# Sequence changes in an antibody Fv directed at an AMP-binding enzyme domain

The target is an AMP-binding enzyme C-terminal domain-containing protein from a Hydrogenedentes bacterium: MSYKVIEETLLKHPDVVEVCAIAVPKPSKEREAKAFVVLREGRKATAEELKEFLCSQVNGLSEKVEVQVIDELPKSSTGAVLRRELVKLC

The starting antibody Fv is: VH: EVHLVESGGGLVQPGRSLRLSCAASGFTFSKYYMHWVRQAPGKGLEWVSDIHKDGGYIGYADSVKGRFTVSRDNAKNSLYLQMNSLRGEDTAIYYCAKDIPETEYQVVYAMDVWGQGTTVTVSS VL: DIQMTQSPILLSASVGDRVTITCRASQSVKIFVNWYQQRTNGSPRLLIYAASNLQSGVPSRFSGSGSGTDFTLTINSLQPDDEADYYCQQDFSPHKWTFGAGTRLEIK

Folding the sequences together gives this model.
């Protein structure tokens, strides 16, 4: 699973300001990764539209990737993304 | 060659303080969560504290919250535990432990390297 | 808090035996259970992480399984130096890491 490619690709979408991908806790053929996406203020892209965008950019990858739009990424007091906290949303 | 070496344990009276140190070598210390885990004589393992790689996210077990302070100095490859207002129930071997690498996108939670421990005895 | 209940507390077995140690979480922890070995006078050693992943350098006679609330550590073909205490640990709730009370494995 190319998590860096997932993040870099979704960041190309004009509505997207932040992305963090993780491996899902219980992977399946349909679900190996989950990408958490923060949108620019006032933007309304849906998880489905972002998954379609990912599919249009990278062959075969998107069918194993779940996308969730969230208001903000969890961060440490110094601004580092706390991937361990995102596991709770899986 | 990954090594963690704890120091600073000893015999102290209740209400006193100790500062434990953990010297790390053989890995890029600044990339890893670190933990303190203790084990009272004849008892099981009890997690005490963890600290994010940049020091900006810290957890404590309820039994030590407000009395213990974890910190790290990434330039010195060192983890610390300041233990204040010590009690008899704090008597234990204290282990320093490294978390498994957070590979870019796989979040793995496990203490994969442990030190030998340093003994703290709190008695009158 | 998530409680981890290990059984048995004490296990006695012979070299060559297959043994299982079980761990039950008080609520679902998905796959986020680790297993540690601690020999007499030794430090804990990671055996299994994320329920079923064998840590580097751990013999393949160790294996783990489970998800949700019920987890097992299996040791095939016991060796003399497998005599130790064994702990399960959940890492589902950050800053709330919980160990089981331990299982003492004695070799006859």
């Amino acid at each position: 699973m190319s998590y860096k490619v997932i993040e870099e690709t979704l960041l190309k979408h004009p509505d997207v300001v932040e992305v963090c991908a993780i491996a899902v806790p219980k992977p399946s053929k349909e679900r190996e990764a989950k990408a958490f996406v923060v949108l620019r203020e006032g933007r309304k892209a849906t998880a489905e539209e972002l998954k379609e965008f990912l599919c249009s950019q990278v062959n075969g990858l998107s069918e194993k990737v779940e996308v969730q739009v969230i208001d903000e990424l969890p961060k440490s007091s110094t601004g580092a993304v706390l991937r361990r906290e995102l596991v709770k949303l899986c | 060659e990954v090594h963690l070496v704890e120091s600073g344990g000893g015999l102290v009276q209740p209400g006193r303080s100790l500062r434990l140190s953990c010297a790390a070598s053989g890995f890029t210390f600044s990339k890893y969560y670190m933990h303190w885990v203790r084990q009272a004589p004849g008892k099981g393992l009890e997690w005490v504290s963890d600290i994010h790689k940049d020091g900006g996210y810290i957890g404590y077990a309820d039994s030590v919250k407000g009395r213990f302070t974890v910190s790290r100095d990434n330039a010195k490859n060192s983890l610390y535990l300041q233990m204040n207002s010590l009690r008899g129930e704090d008597t234990a071997i204290y282990y320093c432990a490294k978390d498994i690498p957070e590979t870019e996108y796989q979040v793995v939670y496990a203490m994969d390297v442990w030190g030998q421990g340093t003994t703290v005895t709190v008695s009158s | 808090d998530i409680q981890m209940t290990q059984s048995p507390i004490l296990l006695s077995a012979s070299v060559g035996d297959r043994v299982t140690i079980t761990c039950r979480a008080s609520q679902s922890v998905k796959i986020f259970v680790n297993w540690y070995q601690q020999r007499t006078n030794g430090s804990p050693r990671l055996l299994i992480y994320a329920a079923s992943n064998l840590q580097s350098g751990v013999p393949s006679r160790f294996s783990g399984s489970g998800s949700g609330t019920d987890f097992t550590l299996t040791i095939n073909s016991l060796q003399p130096d497998d005599e130790a205490d064994y702990y399960c640990q959940q890492d589902f709730s950050p800053h709330k890491w919980t160990f089981g009370a331990g299982t003492r494995l004695e070799i006859k």

Numbering runs sequentially along each chain. Antibody residues are marked heavy or light, and all others belong to the target. Every structure and every effect of a change is inferred from computational prediction, not measured.

The site centres on a helix bearing Arg83, Arg84, Glu85, Val87 and Lys88. Heavy CDR3 spans this helix and the strand residues Ile22 and Ala23, while heavy CDR2 meets the loop around Ser77. The light chain reaches Pro25 and the helix's end.

## Heavy glycine 56 to leucine, heavy tyrosine 57 to methionine, light phenylalanine 32 to histidine

Heavy Gly56 shares a backbone hydrogen bond with Ser77, heavy Tyr57 contacts Leu82 and Glu85, and light Phe32 rests against Pro25 and Val87. Here the changes lower predicted binding. The candidate has no reliable pose, and blame cannot be apportioned.

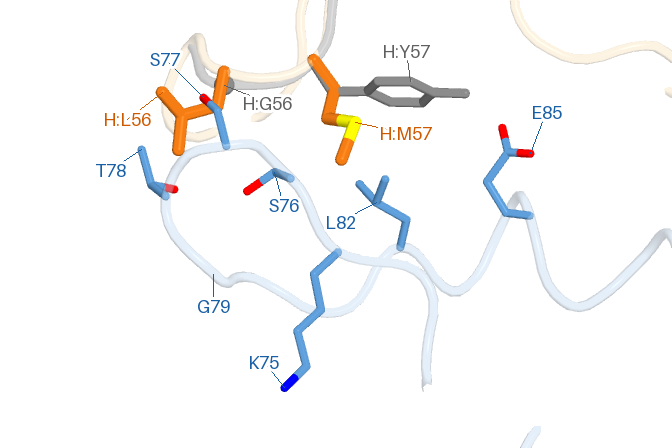
Heavy glycine 56 to leucine and tyrosine 57 to methionine, overlaid on the earlier pose near Ser77, Leu82 and Glu85, with old side chains gray, new ones orange and target residues blue. Only one of the repeated predictions is pictured each time, with dashes for its possible hydrogen bonds; only those that persist from model to model count as bonds in the text.

## Heavy tyrosine 57 to arginine

The tyrosine lies against Leu82 and hydrogen-bonds to Glu85. Arginine appears detrimental to predicted binding. Its placement is uncertain, but a positive charge near Glu85 seems not to compensate for the lost ring.

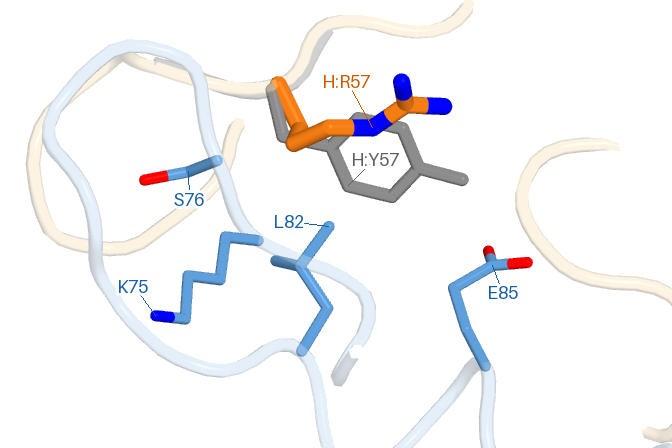
Heavy tyrosine 57 to arginine, overlaid on the earlier pose near Leu82 and Glu85.

## Heavy tyrosine 33 to histidine, heavy glutamate 102 to arginine, light proline 94 to arginine

Heavy Tyr33 touches Arg84, light Pro94 touches Lys88, and heavy Glu102 has no steady partner. Consider this combination, which tends to worsen modelled binding. No dependable pose emerges, though the basic helix may repel the added arginines.

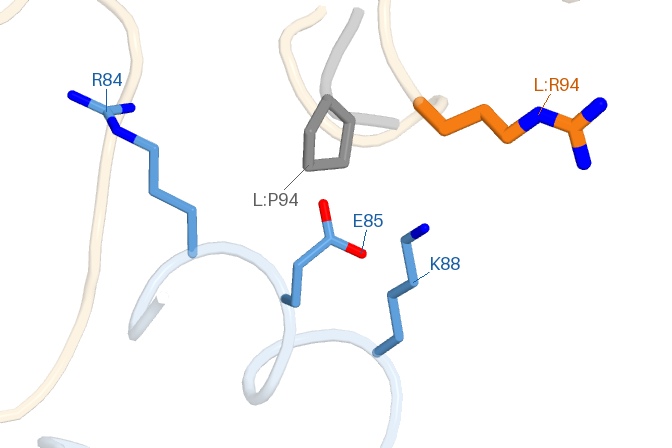
Light proline 94 to arginine, overlaid on the earlier pose near Arg84, Glu85 and Lys88.

## Heavy tyrosine 57 to tryptophan

This change enlarges the ring that meets Leu82 and Glu85. After it, the predicted affinity is about the same, and the starting design is retained. Another aromatic may be acceptable here, although its contacts cannot be assigned with confidence.

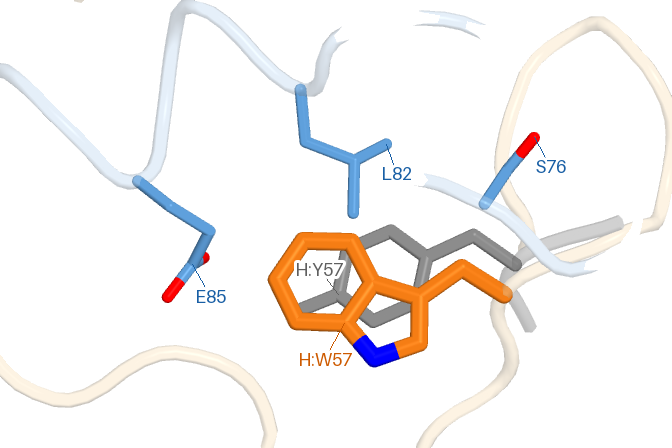
Heavy tyrosine 57 to tryptophan beside Ser76, Leu82 and Glu85.

## Heavy tyrosine 109 to glutamine

Heavy Tyr109 lies against Arg84 and Val87 and hydrogen-bonds to the Arg84 backbone. Here glutamine raises predicted binding greatly, giving the best design so far.

Heavy Gln109 touches only Arg84, but that arginine gains a hydrogen bond from the heavy Ile100 backbone and contact with heavy Glu102. Heavy Tyr105 meanwhile releases Ala23 and Arg83. The slimmer side chain probably lets the loop settle around Arg84.

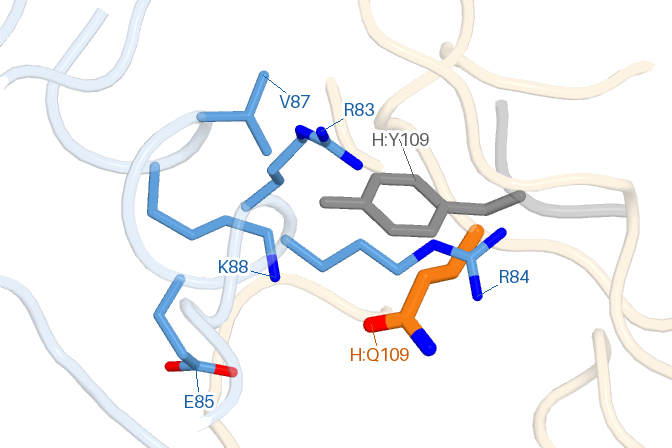
Heavy tyrosine 109 to glutamine beside Arg84 and Val87.

## Heavy glycine 56 to proline, heavy aspartate 99 to threonine, light phenylalanine 92 to threonine

Heavy Gly56 hydrogen-bonds to Ser77, heavy Asp99 forms a salt bridge with Arg84, and light Phe92 touches Lys88. The changes appear severely detrimental to predicted binding. The pose is unresolved, but proline's missing amide hydrogen and the lost negative charge are both plausible causes.

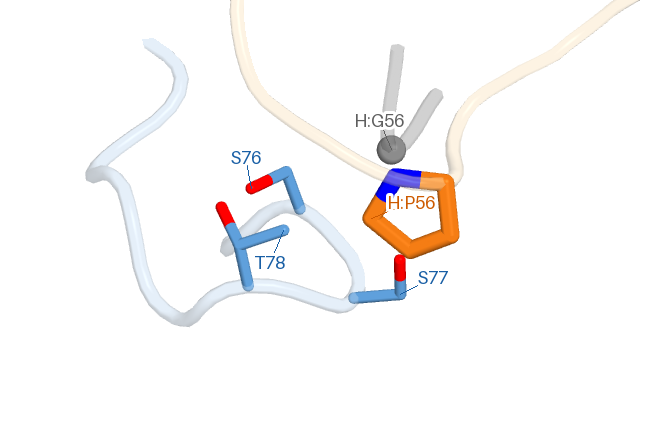
Heavy glycine 56 to proline, overlaid on the earlier pose near Ser76, Ser77 and Thr78.

## Light phenylalanine 32 to tyrosine

Light Phe32 now sits against Val87 and Lys88. Consider the added hydroxyl, which tends to worsen modelled binding. Tyrosine touches Pro25 and Lys88 and trades packing against Val87 for a hydrogen bond to its backbone. That bond may not repay the cost of stripping water from the hydroxyl.

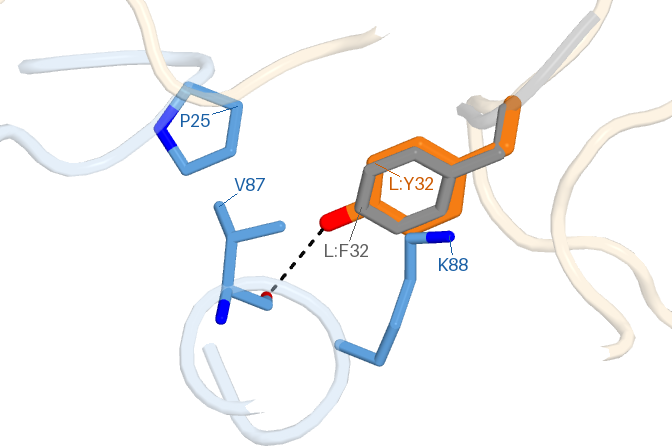
Light phenylalanine 32 to tyrosine beside Pro25, Val87 and Lys88.

## Heavy tyrosine 57 to tryptophan, heavy glutamate 104 to valine, heavy tyrosine 105 to glutamate

Heavy Tyr57 contacts Leu82 and Glu85, while heavy Tyr105 only grazes Tyr3 and Ala23. Heavy Glu104 touches Tyr3, bonds to the Ala23 backbone and pairs with Arg83. After the changes, the predicted affinity is higher, and all three are carried forward.

Heavy Trp57 keeps the packing without the hydrogen bond. Heavy Val104 retains the backbone bond and lies against Tyr3 and Arg83, heavy Glu105 meets Tyr3, and heavy Glu102 gains a salt bridge to Arg84. The loop's charges may be better placed, though no single change can be credited.

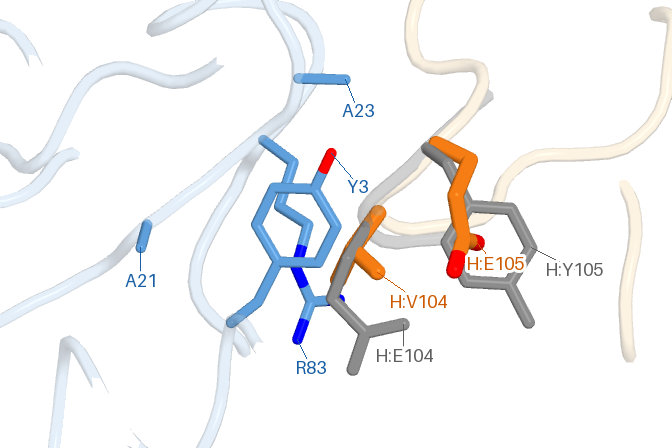
Heavy glutamate 104 to valine and tyrosine 105 to glutamate beside Tyr3, Ala23 and Arg83.

## Heavy tryptophan 57 to tyrosine, heavy valine 107 to leucine

Heavy Trp57 covers Leu82 and Glu85, and heavy Val107 sits among Ile22, Arg83 and Val87, its backbone bonded to Arg84. Here the pair raises predicted binding, and the candidate becomes the best design so far.

Tyrosine restores the Glu85 hydrogen bond and touches Ser76, while leucine extends its packing to Arg84. Light Asp91 gains a salt bridge to Lys88 as heavy Glu102 loses its bridge to Arg84. Fuller packing and the restored bond may both contribute.

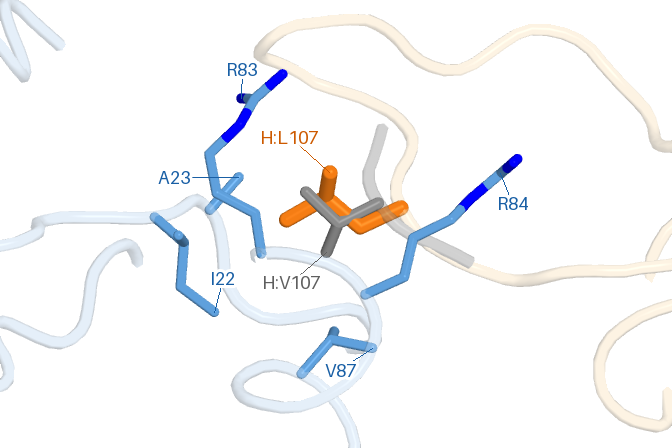
Heavy valine 107 to leucine among Ile22, Arg83, Arg84 and Val87.

## Heavy valine 104 to glutamate, light aspartate 91 to threonine

Heavy Val104 now only brushes Tyr3, Ala23 and Arg83, whereas light Asp91 holds Lys88 through both charge and backbone. The changes appear inconsequential for predicted binding and are not kept. Glutamate contacts Tyr3, and threonine retains just the backbone bond, so the effects may be small or may cancel.

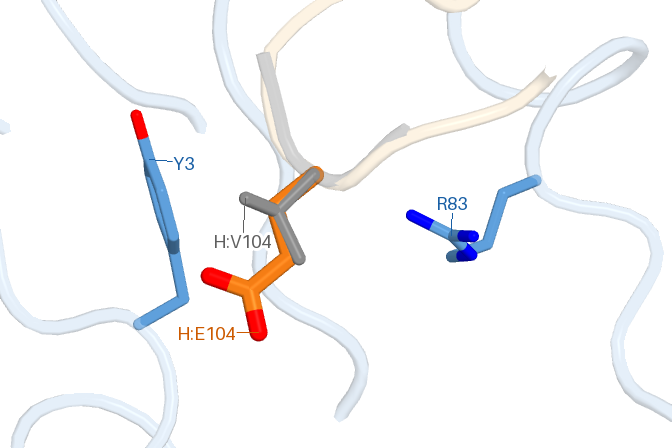
Heavy valine 104 to glutamate beside Tyr3 and Arg83.

## Heavy valine 104 to proline

The same valine, loosely engaged near Tyr3, is changed alone. Consider proline, which tends to leave modelled binding alone, so valine stays. The ring rests against Tyr3, and its tolerance suggests a permissive position.

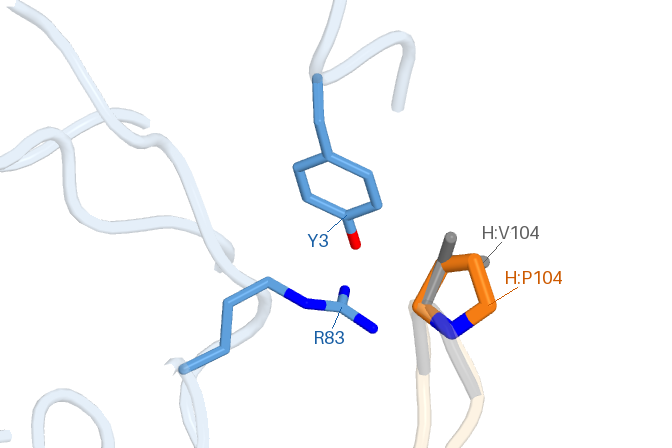
Heavy valine 104 to proline beside Tyr3 and Arg83.

## Heavy lysine 53 to proline, heavy valine 104 to glutamate, light lysine 30 to asparagine

Heavy Lys53 lacks a steady contact, heavy Val104 skims the target, and light Lys30 hydrogen-bonds to the Lys88 backbone. After the changes, the predicted affinity is about the same, and none is adopted.

Heavy Glu104 regains its bonds to Ala23 and Arg83, but light Asn30 loses the Lys88 bond and light Asp91 its salt bridge. Gains and losses plausibly balance.

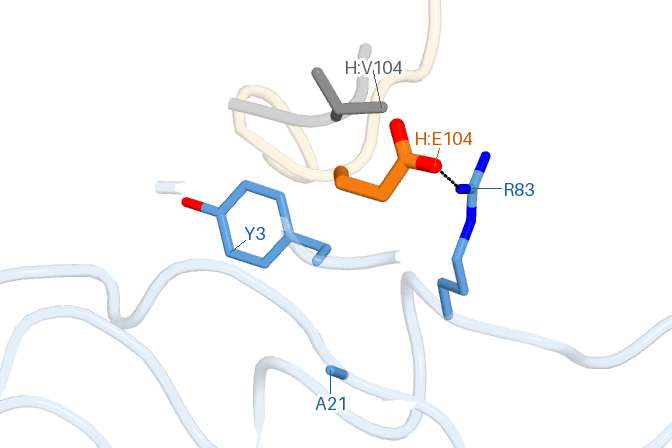
Heavy valine 104 to glutamate beside Tyr3, Ala21 and Arg83.

## Heavy tyrosine 57 to phenylalanine, heavy glutamine 109 to threonine

Heavy Tyr57 contacts Ser76, Leu82 and Glu85, and heavy Gln109 rests against Arg84. Here the changes lower predicted binding sharply.

Phenylalanine cannot hydrogen-bond to Glu85, and threonine scarcely reaches Arg84, which also loses its bonds to the heavy Pro101 and heavy Leu107 backbones. A loosened grip on Arg84 is a likely contributor, although the two changes are not separated.

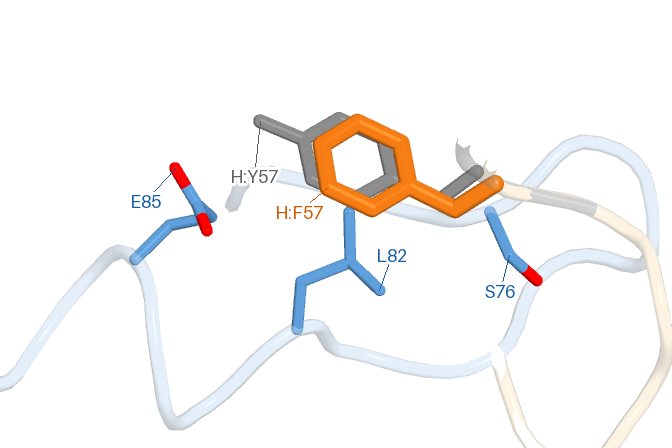
Heavy tyrosine 57 to phenylalanine beside Ser76, Leu82 and Glu85.

## Heavy glutamate 102 to glutamine, light lysine 30 to isoleucine, light phenylalanine 32 to tyrosine

Heavy Glu102 pairs with Arg83, light Lys30 bonds to Lys88, and light Phe32 covers Val87 and Lys88. The combination appears strongly detrimental to predicted binding, and its pose is unreliable. Light Tyr32 is unfavorable alone in an earlier candidate, and removing two polar interactions may compound that cost.

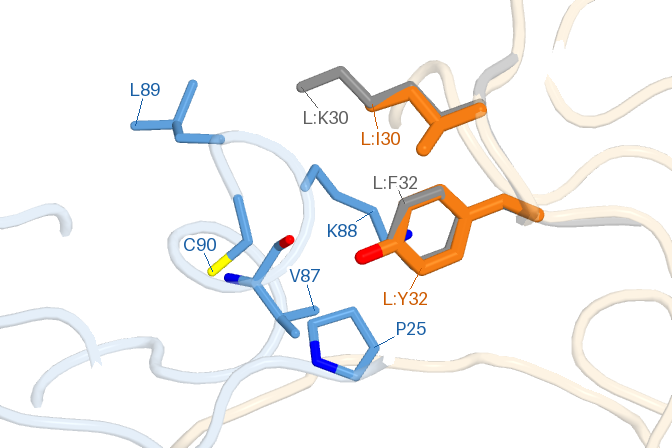
Light phenylalanine 32 to tyrosine and lysine 30 to isoleucine, overlaid on the earlier pose near Pro25, Val87 and Lys88.

## Heavy tyrosine 57 to valine, light aspartate 91 to glutamine

The tyrosine spans Ser76, Leu82 and Glu85, and the aspartate pairs with Lys88. Consider their replacement, which tends to worsen modelled binding. Heavy Val57 instead bonds to Ser77 through its backbone, heavy Asp54 releases Ser76, and the Lys88 salt bridge disappears. Both a shifted heavy CDR2 and the lost charge could matter.

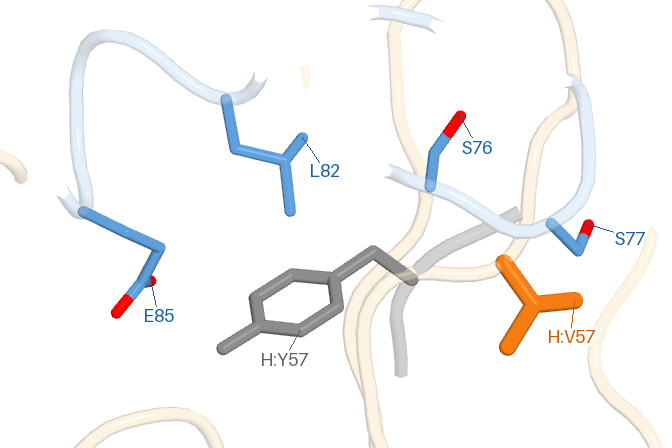
Heavy tyrosine 57 to valine beside Ser76, Ser77, Leu82 and Glu85.

## Heavy leucine 107 to glutamate, heavy valine 108 to tryptophan, heavy glutamine 109 to leucine

All three old residues contact Arg84, and heavy Leu107 also meets Ile22, Arg83 and Val87. After the changes, the predicted affinity is far lower. With no trustworthy pose, a charge beside nonpolar residues and crowding around Arg84 remain conjectures.

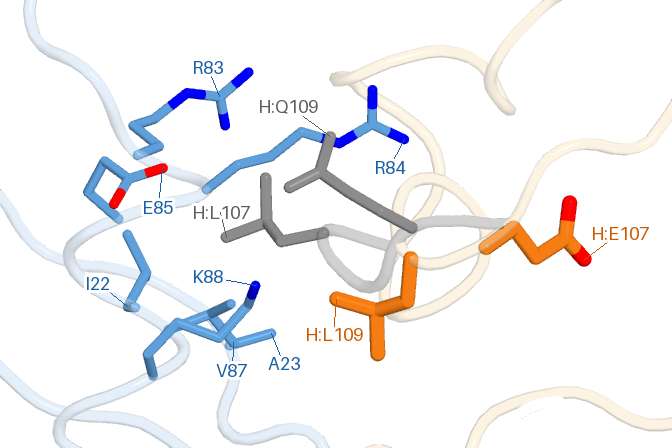
Heavy leucine 107 to glutamate and glutamine 109 to leucine, overlaid on the earlier pose near Ile22, Arg84 and Val87.

## The final design and the target's preferences

The best design overall carries four heavy-chain changes: glutamate 104 to valine, tyrosine 105 to glutamate, valine 107 to leucine and tyrosine 109 to glutamine. Its interface is confidently modelled, and its predicted binding far exceeds that of the start.

Its sequence is: VH: EVHLVESGGGLVQPGRSLRLSCAASGFTFSKYYMHWVRQAPGKGLEWVSDIHKDGGYIGYADSVKGRFTVSRDNAKNSLYLQMNSLRGEDTAIYYCAKDIPETVEQLVQAMDVWGQGTTVTVSS VL: DIQMTQSPILLSASVGDRVTITCRASQSVKIFVNWYQQRTNGSPRLLIYAASNLQSGVPSRFSGSGSGTDFTLTINSLQPDDEADYYCQQDFSPHKWTFGAGTRLEIK

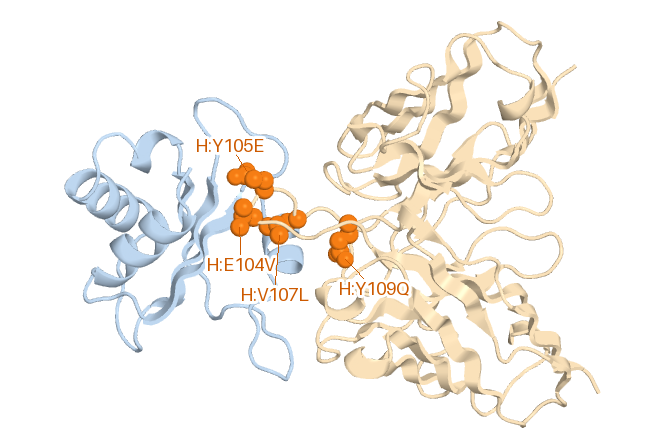
The final complex, with the target pale blue, the binder pale orange and side chains that differ from the start as orange spheres.

The predictions favor a heavy CDR3 that encloses Arg84 with backbone hydrogen bonds, with glutamine rather than tyrosine at heavy 109 and a nonpolar side chain at heavy 107 against Ile22 and Val87. In the favored design, acids answer the basic helix: heavy Asp99 pairs with Arg84, heavy Glu102 with Arg83 and light Asp91 with Lys88.

On the flanks, the predictions favor tyrosine or tryptophan at heavy 57, over Leu82 and Glu85, and phenylalanine rather than tyrosine at light 32, while heavy 104 tolerates variety. They disfavor arginine at heavy 57. On the weaker evidence of combined changes, they also argue against replacing heavy Gly56, removing the acids facing Arg83 and Arg84, or placing charge and bulk at heavy 107 and 108.